The nanobody covered a surface of the ribonuclease P protein component from Spirochaetes bacterium DG_61 formed by two helical stretches, a strand edge and the loops beside them. All structures described here were computed, and every change in binding was a prediction, not a measurement.

Target: MHGKKGEIFSRKERIGKQEDIKRLFERGSRYHSKQYTLILLENDLDRLRLAVSMRRKIGGSAVRNYEKRVCREFFRREQGRFGKGFDVLIIVKERTDNFHSSYAALRGLFNRGFHSYLTVHET

Starting nanobody: QVQLVESGGGLVQAGGTLKLSCAASGSTSNIELMAWYRQAPGKQRELVASILSGGSTYYADSVKGRFTISKDNAENTLYLRMNSLKPEDTAVYYCKAVSRRRGRSYVYWGQGTQVTVSS

Folding the sequences together gives this model.
Amino acid sequence: MHGKKGEIFSRKERIGKQEDIKRLFERGSRYHSKQYTLILLENDLDRLRLAVSMRRKIGGSAVRNYEKRVCREFFRREQGRFGKGFDVLIIVKERTDNFHSSYAALRGLFNRGFHSYLTVHET
Amino acid sequence: QVQLVESGGGLVQAGGTLKLSCAASGSTSNIELMAWYRQAPGKQRELVASILSGGSTYYADSVKGRFTISKDNAENTLYLRMNSLKPEDTAVYYCKAVSRRRGRSYVYWGQGTQVTVSS
């Protein structure tokens, strides 16, 4: 009945350093939907890490906090489906009208992004 | 080392079903993605479907709803179940594996299996 053990969003799953976030913006691979942009950059870790960013005009602090929670809840629940070894940035471009719809949009975007990245970036 | 061996191709009439298999052997623990590609005569090789180690799947628009990719992790075997086959699905189908280790990606391909769909 309580939360799942493998879905913890911990400090280690957060991109903490601003220089790492800057590298995501500068070097990351970008994937787009209407509500979100996903940026992926390889890291040397055994996990995924997340940062959430928003367009300046999306709304006040309550709106921004809610949108961040939506992205973090999605990430907490779903990250095991997509692998490891990436820093991930979600840019929120529009407000969430319906949690289920936004969740599905994130899942679709993550599916497209990770599958595209792993099929295109070959050595 | 990873070796990929496809099987299950053949001749089938339009509307029919085939199931392709790709057995992976060798150093399979770092495989992050497996995929099916196909190449028809005179065309570029194209992605058909892929599956991540965590179970996430992707399908090309041309095969959505007709094809199902799956993987048996205990047997290290990738499958493609192809239903409602069309002559346009005629191609050599290739298995691909992508592994990543110490920040490097390694790509492995099978030799391919022919699928021919007649009207």

Residues were numbered sequentially along each chain, without an antibody numbering scheme. Initially, CDR2 lay against the target's Arg81, Phe82, Asn111 and His115, CDR1 against Leu118 and Thr119, and CDR3 against Glu42 and Glu122. Each variant was built on, and compared with, the best design so far, termed the baseline.

## Gly54Asp

Gly54 in CDR2 only grazed the target's Gly80 and Arg81. The Gly54Asp variant underperformed in silico. Although the aspartate formed a salt bridge with Arg81, the binder's Ser56 lost its packing against Arg81 and Phe82, suggesting that a side chain here disturbed the loop's fit.

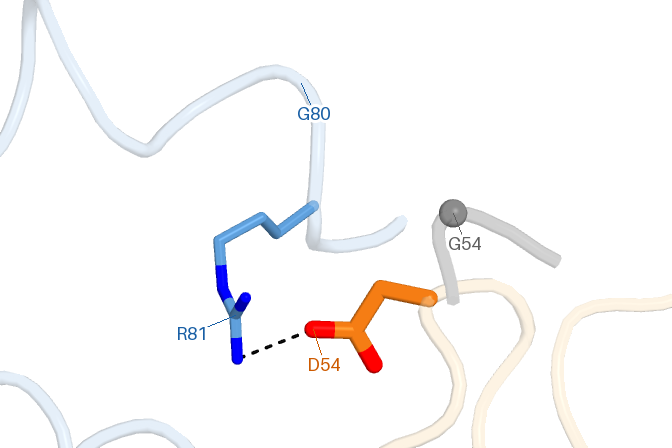
Gly54Asp beside target Gly80 and Arg81, with the old side chain gray, the new one orange and target residues blue. Only one of the repeated predictions is pictured each time, with dashes for its possible hydrogen bonds; only those that persist from model to model count as bonds in the text.

## Ser56Asp

Ser56, also in CDR2, packed against the target's Arg81 and Phe82 and hydrogen-bonded to Asn111 and His115. Ser56Asp outperformed the starting design in silico and became the baseline. The aspartate formed salt bridges with target Arg81 and Arg107 and kept a backbone hydrogen bond to His115, while the binder's Leu52 gained contact with Phe114. A short acidic side chain probably suited this basic patch.

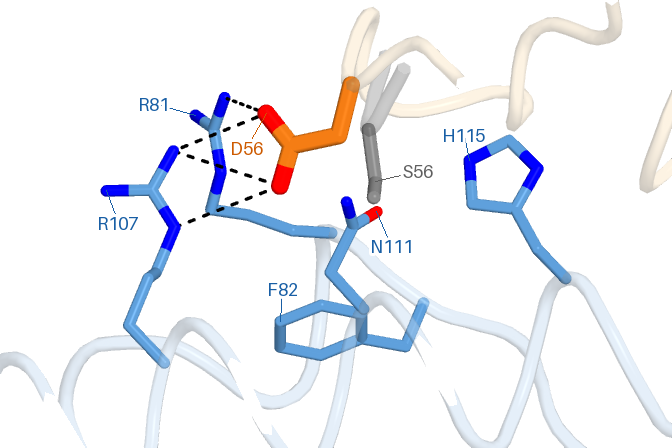
Ser56Asp with target Arg81, Phe82, Arg107, Asn111 and His115.

## Gly103Lys

In CDR3, Gly103 made only slight contact with the target's Glu42, Asn43 and Asp44. Gly103Lys performed on a par with the baseline in silico and was not retained. The lysine lay against all three residues without forming a salt bridge, and any benefit may have been offset by lost contacts at the binder's Glu32 and Leu47.

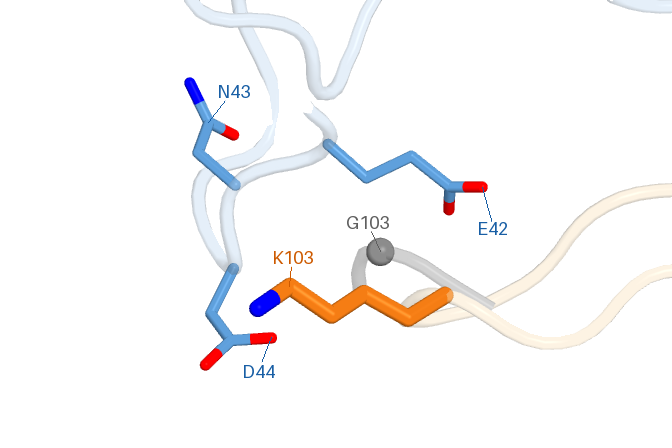
Gly103Lys with target Glu42, Asn43 and Asp44.

## Leu33His

Leu33 in CDR1 rested on the target's Leu118 and Thr119. With Leu33His, the design underperformed markedly in silico. Histidine kept only the Leu118 contact, and the binder's Leu52 drew away from Phe114. A polar ring was probably a poor substitute for leucine on this largely nonpolar patch.

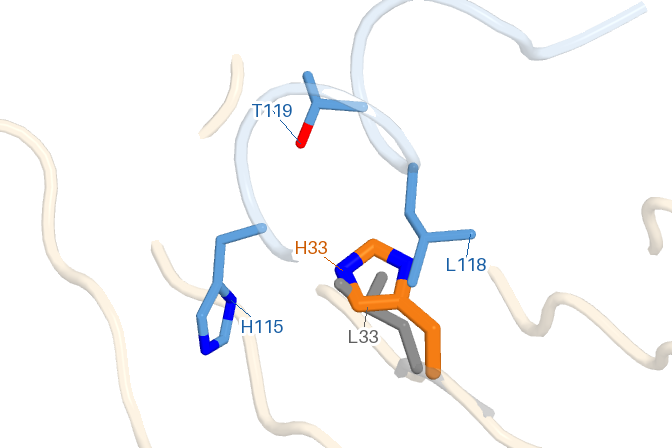
Leu33His with target His115, Leu118 and Thr119.

## Arg100Trp

Arg100 in CDR3 formed a salt bridge with the target's Glu42, packed against Phe86 and Leu118, and hydrogen-bonded to the backbone of Lys84 and Gly85. Arg100Trp underperformed by a wide margin in silico. Tryptophan lay against Asp44, Leu45 and Gly85 but replaced none of the polar bonds, whose loss was the likely cause.

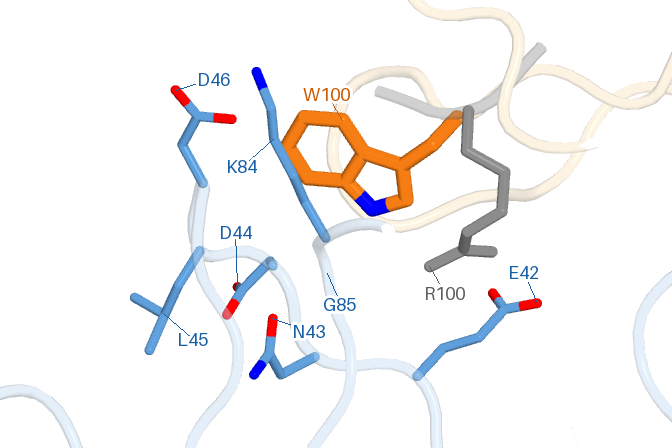
Arg100Trp with target Glu42, Asp44, Leu45, Lys84 and Gly85.

## Thr57Ser

The backbone of Thr57 in CDR2 hydrogen-bonded to the target's Asn111. Thr57Ser matched the baseline in silico and was set aside. Serine preserved the bond, so threonine's methyl group appeared to contribute little.

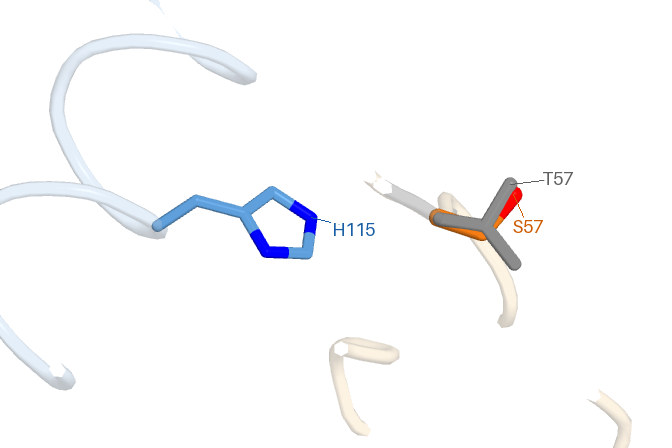
Thr57Ser near target His115.

## Glu32Arg + Val98Leu

Glu32 in CDR1 touched the target's Gly83 and hydrogen-bonded to the Lys84 backbone, while Val98 in CDR3 packed against Leu118. Together, Glu32Arg + Val98Leu outperformed the baseline in silico, and both were carried forward. Arg32 kept the hydrogen bond and packed against Lys84, and Leu98 remained on Leu118. The binder's Asp56 lost its salt bridge to Arg107 but settled against Arg81 and Phe82, adding a backbone-to-backbone hydrogen bond with Arg81. This closer seating of CDR2 may have helped, although neither mutation could be credited alone.

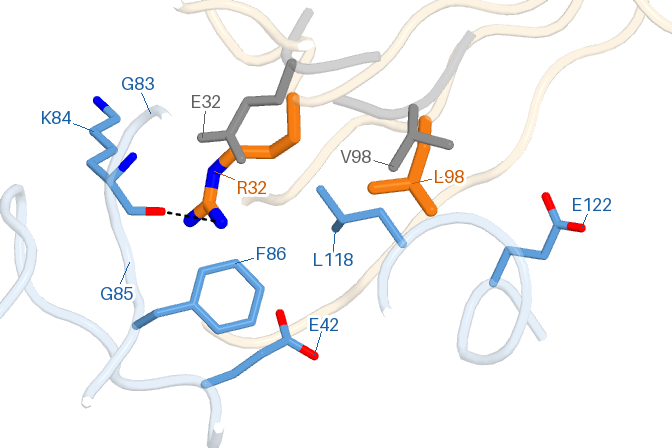
Glu32Arg + Val98Leu with target Gly83, Lys84 and Leu118.

## Leu52Val + Thr57Tyr

Within CDR2, Leu52 packed against the target's Phe82, Phe114 and His115, and Thr57 bonded through its backbone to Asn111. The Leu52Val + Thr57Tyr variant heavily underperformed in silico. No reliable binding orientation emerged. Valine may have been too short to reach the aromatic cluster, or tyrosine too bulky, but the effects could not be separated.

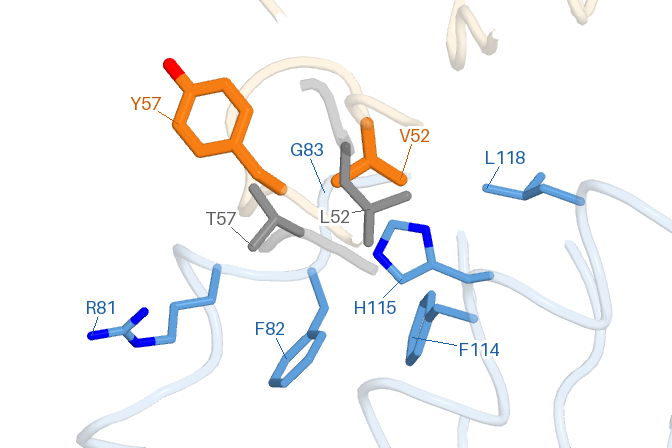
Leu52Val + Thr57Tyr with target Phe82, Phe114 and His115.

## Ser53Leu

Ser53 in CDR2 merely brushed the target's Gly83. In silico, Ser53Leu underperformed severely. The complex could not be modelled with confidence, so contacts offered no explanation, though the loop may have lacked room for leucine.

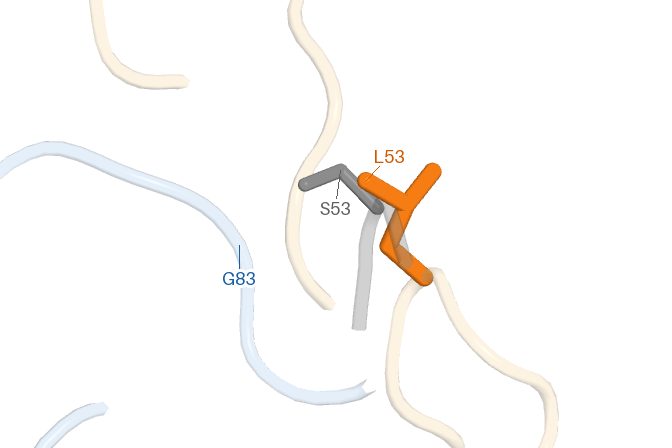
Ser53Leu beside target Gly83.

## Asp56Leu + Val107Gln

In this baseline, Asp56 held a salt bridge with the target's Arg81 and side-chain hydrogen bonds to Asn111 and His115; the binder's Val107, in CDR3, lay against Glu122. Asp56Leu + Val107Gln greatly underperformed in silico. Gln107 still touched Glu122, whereas Leu56 packed against Arg81, Phe82 and Asn111 without those polar bonds. Their loss was a plausible cause, but a contribution from Gln107 could not be excluded.

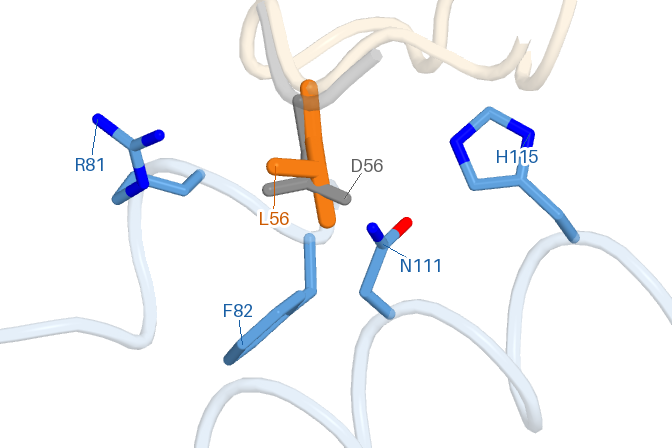
Asp56Leu with target Arg81, Phe82, Asn111 and His115.

## Asp56Lys + Arg100Lys

The binder's Asp56 and Arg100 formed salt bridges with the target's Arg81 and Glu42, respectively. Combining Asp56Lys + Arg100Lys gave a variant that underperformed substantially in silico. Lys100 maintained its bridge, but Lys56 lost the Arg81 pairing and brought a positive charge close to target Arg107. The charge reversal seemed the likelier cause, though it was not tested alone.

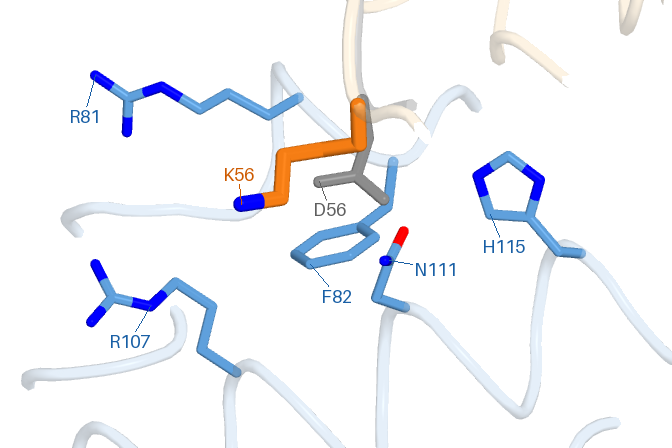
Asp56Lys with target Arg81, Phe82, Arg107, Asn111 and His115.

## Asp56Glu

Asp56Glu lengthened by one methylene the side chain that bonded to the target's Arg81, Asn111 and His115. It underperformed sharply in silico. Glutamate formed salt bridges with both Arg81 and Arg107 of the target, yet lost the side-chain hydrogen bonds to Asn111 and His115. Negative charge alone was apparently insufficient, and the carboxylate's reach probably mattered too.

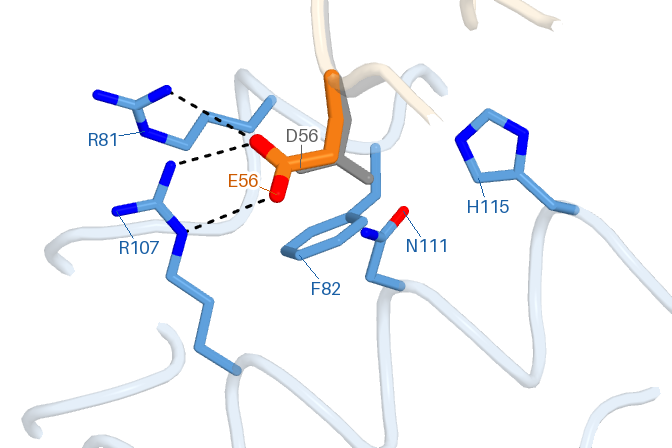
Asp56Glu with target Arg81, Phe82, Arg107, Asn111 and His115.

## Gly54Leu

Gly54 lay at the fringe of the target's Gly80, Arg81 and Gly83. Gly54Leu underperformed the baseline considerably in silico, and no dependable model of the complex resulted. Taken with Gly54Asp, this suggested that the loop needed glycine's small size or backbone flexibility.

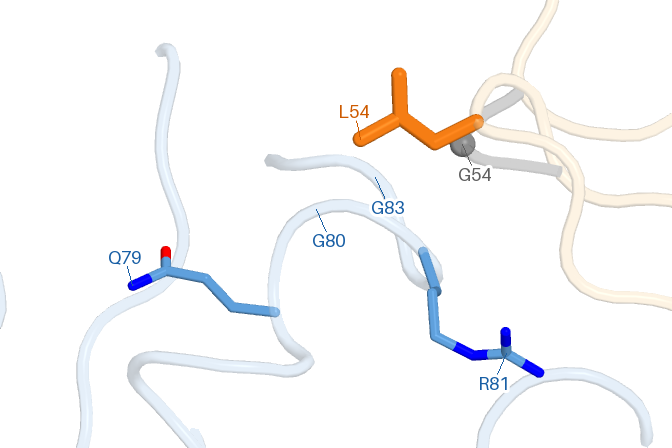
Gly54Leu laid onto the earlier design's pose, with target Gln79, Gly80, Arg81 and Gly83.

## Ser105His

Ser105 in CDR3 scarcely reached the target's Glu42. The Ser105His variant outperformed the baseline in silico and replaced it. Histidine packed against Glu42 and hydrogen-bonded to both that residue and the His121 backbone. Its larger polar side chain probably spanned a gap that serine could not.

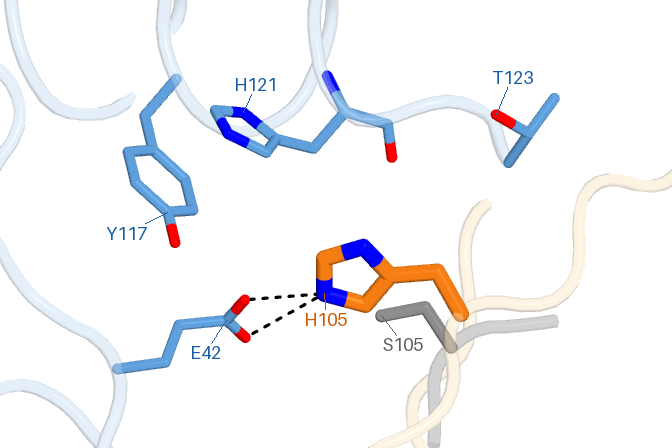
Ser105His with target Glu42, Tyr117, His121 and Thr123.

## Asp56Trp

Asp56Trp placed a large aromatic ring where aspartate had bonded to the target's Arg81, Asn111 and His115. The variant underperformed strongly in silico. Tryptophan spread across Glu78, Arg81, Phe82, Arg107, Phe110 and Asn111, but broader packing apparently could not compensate for the lost salt bridge and hydrogen bonds.

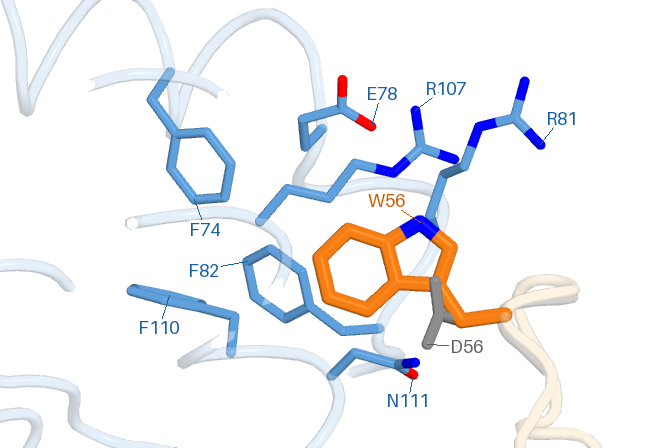
Asp56Trp with target Glu78, Arg81, Phe82, Arg107, Phe110 and Asn111.

## Requirements of the target surface

The best design carried Glu32Arg + Ser56Asp + Val98Leu + Ser105His. It far outperformed the starting nanobody in silico, with a confidently predicted interface.

Final nanobody: QVQLVESGGGLVQAGGTLKLSCAASGSTSNIRLMAWYRQAPGKQRELVASILSGGDTYYADSVKGRFTISKDNAENTLYLRMNSLKPEDTAVYYCKALSRRRGRHYVYWGQGTQVTVSS

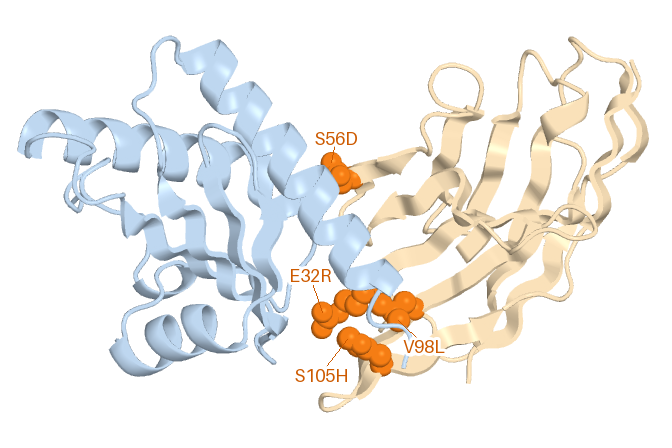
The final complex, with the target pale blue, the binder pale orange and the side chains that differ from the start as orange spheres.

The predictions favored a short acidic side chain at binder position 56, where aspartate engaged the target's Arg81, Asn111 and His115 together. Nonpolar packing came from binder Leu52 on Phe82 and Phe114, and from Leu33 and Leu98 on Leu118. Binder Arg100 paired with the target's Glu42 and Asp44, His105 linked Glu42 to the His121 backbone, and Arg32 bonded to the Lys84 backbone. Binder Ser50 and Tyr58 on His115, and Lys96 paired with Glu122, also contributed contacts but were never varied.

The predictions disfavored enlarging the binder's Ser53 or Gly54, placing histidine at position 33 or tryptophan at 100, and putting anything longer or bulkier than aspartate at 56. Overall, they favored a compact CDR2 and well-placed polar bonds over added contact area alone.